Antibody Fv variants against UPF0102 protein CT2262

The target is the UPF0102 protein CT2262 from Chlorobaculum tepidum. The modelled binding site runs across strand residues and takes in neighbouring helices and loops.

Target sequence: MNAPQWLGAEGEKIAARHLAAKGYRIVARNYRFHRNEIDIIAFDGEALCFIEVKTRASLGKGHPAESVTRSKQKEIARAAAGYLASLDDPWITCRFDVIAVLALSIDERSIRKYEIEHIKAAFMVGDKG

Starting Fv: VH: EVQLVQSGAEVKKPGESLKISCKGSGYSFASPWMGWVRQMPGKGLEWMGYINLLNGYTRYSEKFKVQVTISADKSISTAYLQWSSLKASDTAMYYCARELLSENFVNLMGVWGQGTLVTVSS VL: DIVMTQTPLSLSVTPGQPASISCRSSQSLELGPDIYNLHWYLQKPGQSPQLLIYEASNRFSGVPDRFSGSGSGTDFTLKISRVEAEDVGVYYCMQIHGRRYTFGQGTKVEIK

A model of the two together, with the target as the first chain:
Amino acid sequence: MNAPQWLGAEGEKIAARHLAAKGYRIVARNYRFHRNEIDIIAFDGEALCFIEVKTRASLGKGHPAESVTRSKQKEIARAAAGYLASLDDPWITCRFDVIAVLALSIDERSIRKYEIEHIKAAFMVGDKG
Amino acid sequence: EVQLVQSGAEVKKPGESLKISCKGSGYSFASPWMGWVRQMPGKGLEWMGYINLLNGYTRYSEKFKVQVTISADKSISTAYLQWSSLKASDTAMYYCARELLSENFVNLMGVWGQGTLVTVSS
Amino acid sequence: DIVMTQTPLSLSVTPGQPASISCRSSQSLELGPDIYNLHWYLQKPGQSPQLLIYEASNRFSGVPDRFSGSGSGTDFTLKISRVEAEDVGVYYCMQIHGRRYTFGQGTKVEIK
């Protein structure tokens, strides 16, 4: 069953709200650099975080969060480089996070209940492979 | 309704210290951030920095980084702007502004205090 | 650093006539698809600044619909379809890029 596009957008709103409540400053959403996209870019204090949001619907059972593929990691890294170039600050500490949103109940085009997991430093960039 | 009330006008001499305050009341949706803005006489608006009222994390514009200290007391929902040694060039109106969060999670300076006029003269 | 250029710096308007203010940035202010970190403020005489338009085109709560914002990328415009006496004051665009906030120089709007 294909997830509708509104579900991902709702999950991203949930993730953004979670980050804001934790004191992050969101500086971009759905940031594009060429054909690559980052769901959320935010500061956690002095750390610039590039955040992938994964949203899934539950059928009364939880689904485990999936790892970000190596291909997706490379796409995120390319977009992150584009954003960093716009800031002209070579000394910024960077971090790559994953937020998993599991929709437990859905009402029309709204997620009513959910679980959220924020995996800080979920992957590293710059490995050859 | 969120409201910001700033401390009263100040007349000071060069070299004196000063701490002005901005007290918030009401609810603020999902944004703990308070900014400070300077307006010199007859001039435009200048962003000075912001503080997270919940944890005290601060960020300053480069221009103001060593000139002022921004602090907060979250138990009374109050932010402060402080000088250790005032200069005549510090004469200005100082505004605090509480950030609101848009539906796109953009930080907006949406609620402003009434301003505190600081006059520094011999 | 981002440079914000606001034009004109002063504007005299006959009551009931339109007004237009331009704001240009040295860099794109796009945060995401159709979301721009460019905002407009009005400071009426003797008052604190107040938010008018956020994210280039959205009217803030309580702002009359004679105020509109448009633009994208680096070029933004605030329009007042019919200027009223209460609209006098200084209009500022303001941008946020990363963690840097920058106001334009301001545009003083007066009634002829």

All structures and outcomes are computed rather than measured, with each change in binding reflecting how a structure prediction rates that variant's interface. Binder residues carry the prefix HC (heavy chain) or LC (light chain), and unprefixed residues belong to the target. Numbering is sequential along each chain and follows no antibody scheme.

In the starting design, which is the first lead, target R25 forms a salt bridge with HC E99, hydrogen bonds with HC Y50 and LC Y101, and lies against HC W33 and HC N107. Target E46 engages HC Y57, HC R59 and LC R99. HC F105 rests against K13, A16, R17, I26 and R29, while LC L31 pairs with R29 through a backbone hydrogen bond.

(1) The LC G32H variant looks, in prediction, like neither a better nor a worse binder than the current lead. The CDR-L1 glycine only grazes R29 and N30, whereas histidine lies against both and hydrogen bonds to R29. Its neighbour LC L31 loses its backbone bond to R29 and its contact with V27, which may cancel the gain.

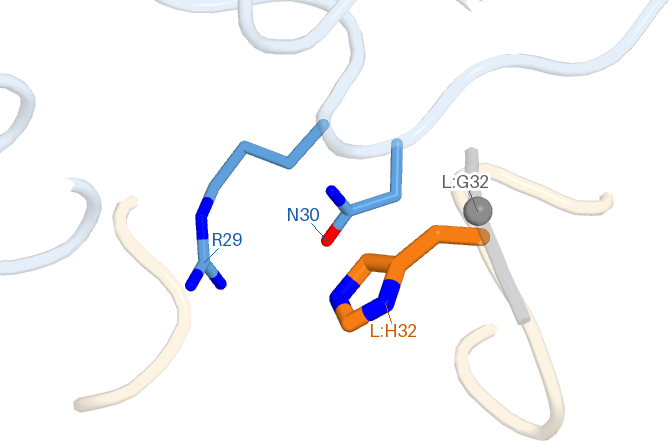
LC G32H beside target R29 and N30, with the old residue in gray, the new side chain in orange and target residues in blue. Each close-up shows one of several predicted models, with close polar atoms joined by dashes; a bond that most other predictions lack is treated as absent in the text.

(2) Against the current lead, HC N107L is predicted to lose heavily on binding. Both side chains lie against R25 from CDR-H3, but with leucine present, HC F105 loses contact with I26 and R29. The cost may come from a disturbance of the loop in this particular sequence background.

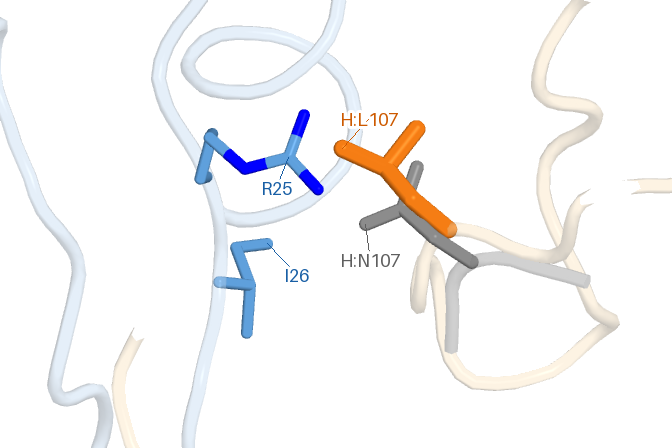
HC N107L with target R25 and I26.

(3) With HC N104Q+F105E, the binder is expected to bind the target far less avidly. In the lead, HC N104 just brushes R29, while the HC F105 ring spans helix and strand residues. The variant cannot be placed reliably, so its contacts are unknown. Exchanging a well-packed ring for a carboxylate is a plausible cause, although the two edits are not separated.

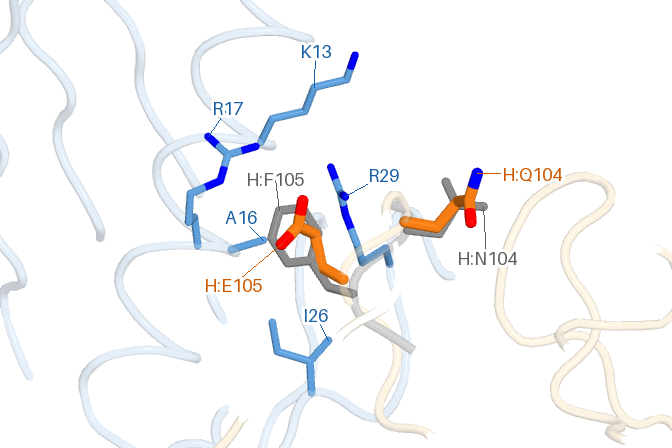
HC N104Q+F105E with target K13, A16, R17, I26 and R29.

(4) In terms of predicted binding, HC N107Q is a large step backward from the current lead. Glutamine keeps the amide of the asparagine that lies against R25 but extends it by one carbon. No dependable structure of the complex emerges, so contacts cannot explain the loss.

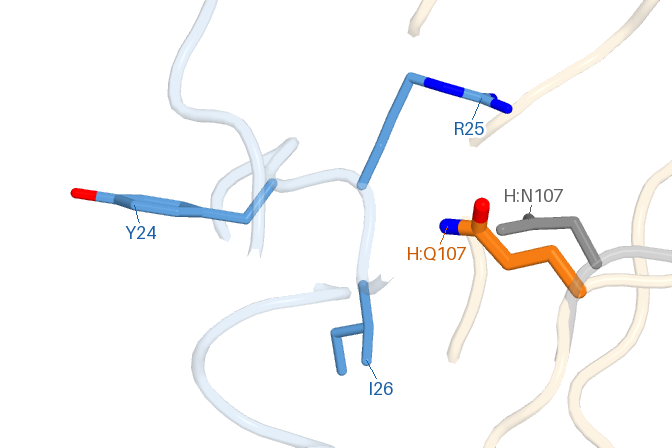
HC N107Q with target Y24, R25 and I26.

(5) The LC L31V+N37S variant is expected to show stronger binding than the current lead. In CDR-L1, the smaller valine preserves the backbone bond to R29 but gives up leucine's contacts with V27 and A28. Neither residue at LC position 37 touches the target consistently, and hydrogen bonds from HC Y50 to R25 and LC H97 to S86 disappear. The contacts do not account for the gain. Both edits are carried forward.

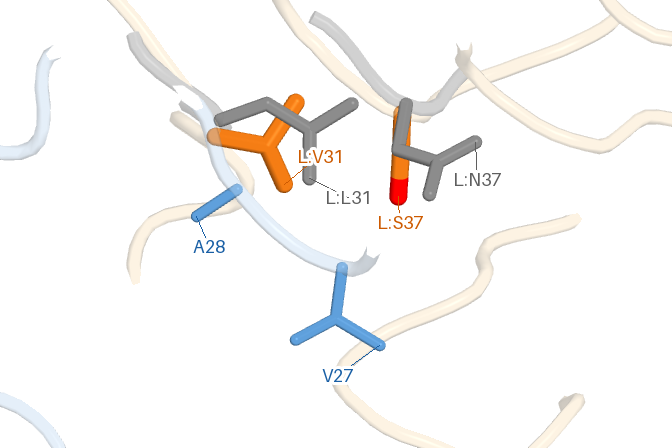
LC L31V+N37S with target V27 and A28.

(6) The LC R99Q variant looks like a slightly better binder than the current lead in the prediction. In the lead, this CDR-L3 arginine touches F43 and forms salt bridges with E46 and D89; glutamine keeps only the F43 contact. Meanwhile, the two hydrogen bonds lost in design 5 return, and HC Y57 bonds to the G45 backbone. These may offset the salt bridges, which often contribute little at a protein surface. The edit is retained.

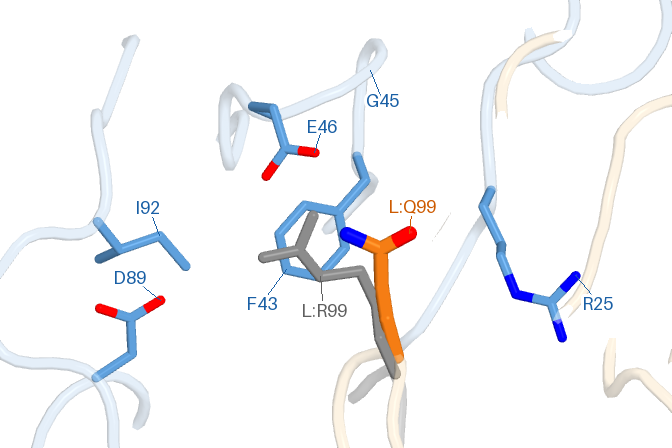
LC R99Q with target R25, F43, G45, E46, D89 and I92.

(7) Against the current lead, HC N107E likely loses on computed binding. Asparagine sits against R25, whereas glutamate hardly reaches it despite the complementary charge. HC Y57 also loses contacts with G45 and E46. Since R25 already pairs with HC E99, a second carboxylate may pay the cost of shedding water without gaining a partner.

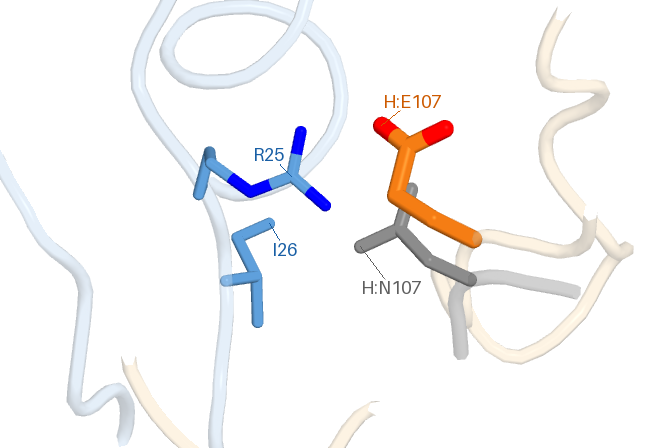
HC N107E with target R25 and I26.

(8) With HC W33Y + LC R100Y, the binder is predicted to bind the target much as before. The CDR-H1 tyrosine lies against R25 as tryptophan does and adds a hydrogen bond to the G23 backbone, although HC Y50 loses its bond to R25. In CDR-L3, a marginal contact with D88 disappears. Either aromatic ring seems able to support R25, and neither edit is retained.

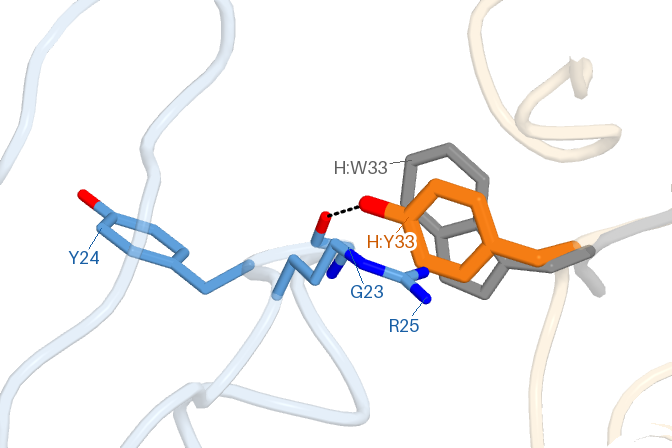
HC W33Y with target G23, Y24 and R25.

(9) In terms of predicted binding, HC V106L is an improvement over the current lead. Valine makes no consistent target contact from this CDR-H3 position, but the longer leucine reaches strand residues I26 and V27. HC N104 gains a backbone hydrogen bond to R29, while HC F105 releases I26 and R29. The new hydrophobic packing probably underlies the gain, and the edit is carried forward.

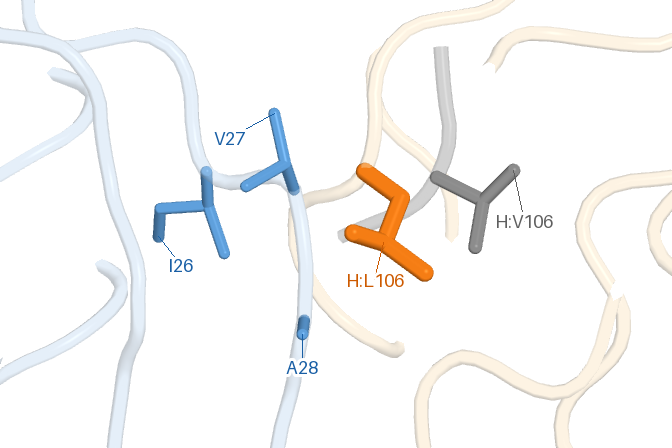
HC V106L with target I26, V27 and A28.

(10) The HC N107L variant is expected to show slightly stronger binding than the current lead. Leucine takes over the contact with R25, and HC L101 now meets helix residue A20. The same edit fares far worse in design 2, so its effect depends on background. The adjacent HC L106 is a plausible reason, though three LC edits also distinguish the backgrounds. This design becomes the current lead.

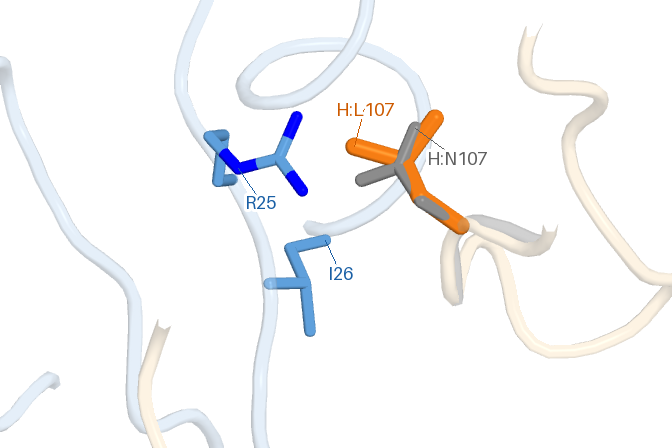
HC N107L with target R25 and I26.

(11) The LC R100N variant is modelled as neither a better nor a worse binder than the current lead. Arginine only skims D88, and asparagine has no lasting target contact, suggesting a peripheral position. The salt bridge from HC R59 to E46 is also lost, without an evident net cost.

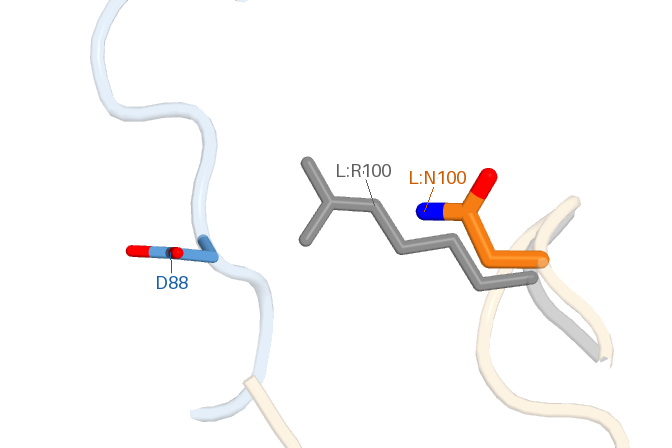
LC R100N with target D88.

(12) Against the current lead, LC Q27N likely ties on predicted binding. The CDR-L1 glutamine hydrogen bonds to the S86 backbone, which the shorter asparagine scarcely reaches. That bond appears to contribute little.

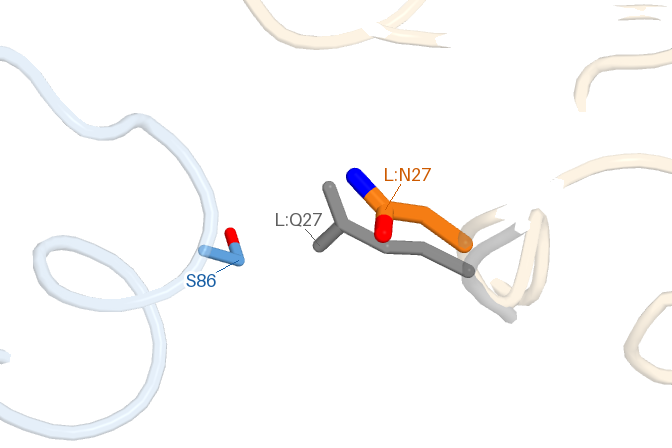
LC Q27N with target S86.

(13) With HC Y57H, the binder is expected to hold the target about as before. In CDR-H2, histidine preserves tyrosine's contact with G45 and its hydrogen bond to E46, losing only the packing against E46. A smaller polar ring seems sufficient beside this loop, but the lead keeps its tyrosine.

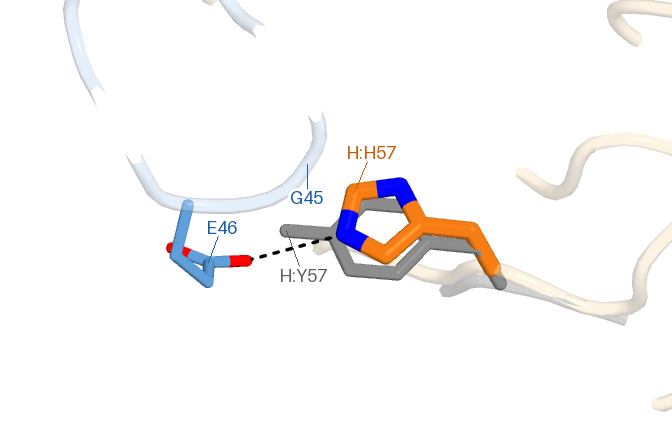
HC Y57H with target G45 and E46.

(14) In terms of computed binding, LC S37N+Q99R is neither a gain nor a loss relative to the current lead. Both edits restore starting residues. LC position 37 still has no consistent target contact, while arginine keeps the F43 contact and regains salt bridges with E46 and D89. As in design 6, those charge pairs bring no apparent advantage.

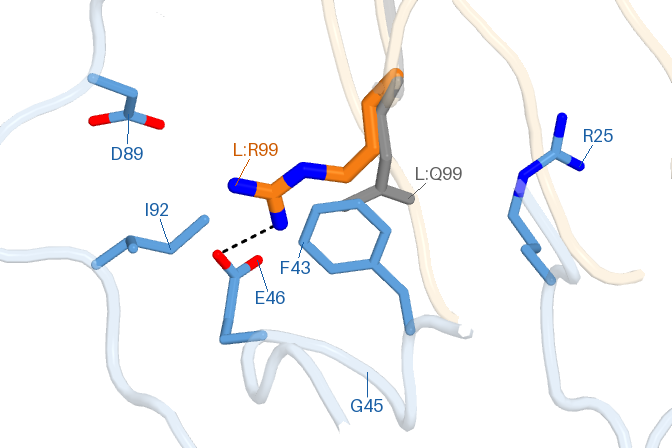
LC Q99R with target R25, F43, G45, E46, D89 and I92.

(15) The HC Y57N variant is predicted to bind on par with the current lead. Asparagine gives up tyrosine's contacts with G45 and E46, and HC R59 loses its salt bridge to E46. Either this loop contributes little, or new contacts, such as LC H97 with Y83, compensate.

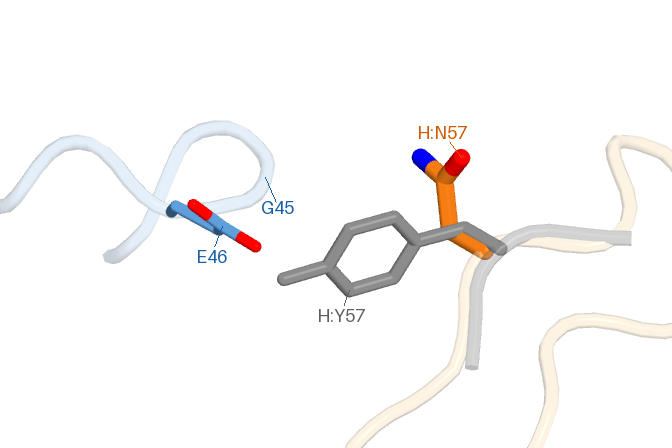
HC Y57N with target G45 and E46.

(16) The HC L106I variant looks no better or worse than the current lead in predicted binding. Isoleucine stays against I26 but no longer reaches V27. Together with design 9, this suggests that a hydrophobic side chain long enough to meet I26 suffices.

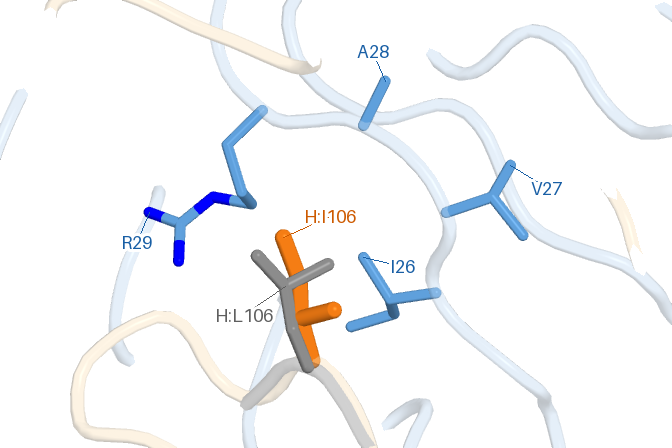
HC L106I with target I26, V27, A28 and R29.

(17) Against the current lead, LC V31I is predicted to tie on binding. In this background, both residues touch A28 and make the backbone bond to R29, so the extra carbon seems to change little. A new salt bridge from LC E30 to target R32 brings no evident benefit.

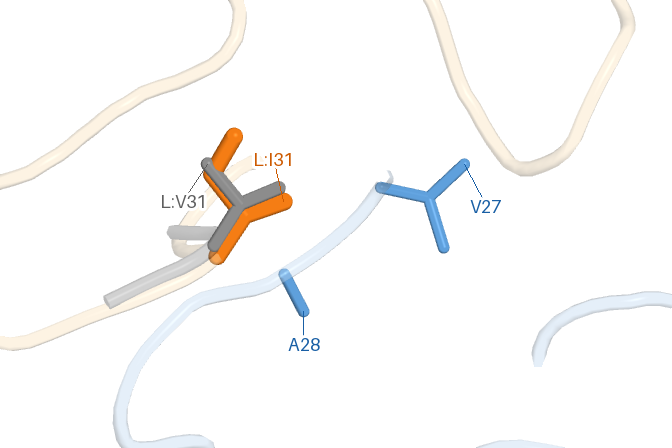
LC V31I with target V27 and A28.

(18) With HC Y57H+F105Y, the binder is expected to bind the target less avidly. The new tyrosine lies against A16 and R17 as phenylalanine does, while the histidine this time makes no lasting contact with G45 or E46. Because HC Y57H alone is neutral in design 13, the loss points to HC F105Y or to the combination. The added hydroxyl may be poorly accommodated against the helix.

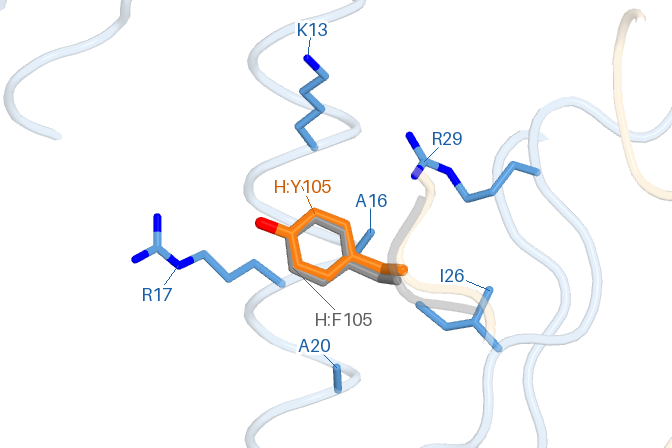
HC F105Y with target K13, A16, R17, A20, I26 and R29.

(19) In terms of predicted binding, LC P33T is neither a gain nor a loss relative to the current lead. The CDR-L1 proline rests on N30, whereas threonine only brushes R29 and N30. Neither that contact nor proline's rigidity appears essential.

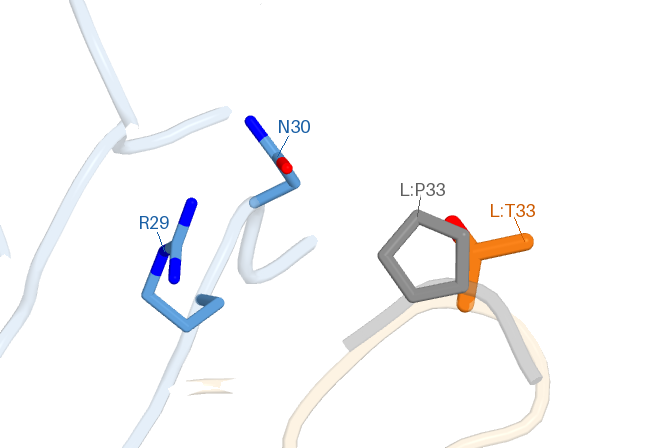
LC P33T with target R29 and N30.

The best design overall is design 10, which carries HC V106L+N107L and LC L31V+N37S+R99Q. It is predicted to bind far better than the starting design, and its interface is modelled with confidence.

Final Fv: VH: EVQLVQSGAEVKKPGESLKISCKGSGYSFASPWMGWVRQMPGKGLEWMGYINLLNGYTRYSEKFKVQVTISADKSISTAYLQWSSLKASDTAMYYCARELLSENFLLLMGVWGQGTLVTVSS VL: DIVMTQTPLSLSVTPGQPASISCRSSQSLEVGPDIYSLHWYLQKPGQSPQLLIYEASNRFSGVPDRFSGSGSGTDFTLKISRVEAEDVGVYYCMQIHGQRYTFGQGTKVEIK

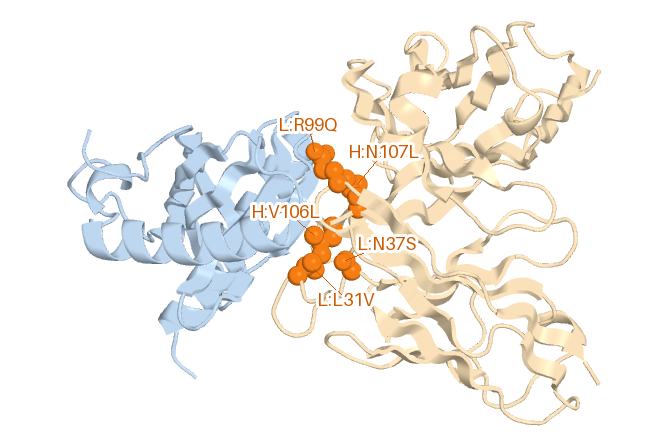
The final complex, with the target in pale blue, the binder in pale orange and side chains that differ from the start as orange spheres.

For this target, the predictions favor a hydrophobic CDR-H3 laid across the strand and adjoining helix. This means phenylalanine at HC 105 against A16 and R17, leucine or isoleucine at HC 106 against I26 and, once the other retained edits are present, leucine at HC 107 against R25. The best design also surrounds R25 with an aromatic ring at HC 33, the carboxylate of HC E99 and hydrogen bonds from HC Y50 and LC Y101, although the last three are never varied. At LC 31, valine or isoleucine supports the backbone pairing with R29, and glutamine at LC 99 suffices against F43.

The predictions disfavor glutamine or glutamate at HC 107 in the backgrounds tried, as well as both paired edits that replace HC F105 with a more polar residue. They tolerate changes at HC 57, LC 27, LC 33 and LC 100, and show no reward for extra salt bridges to E46 and D89.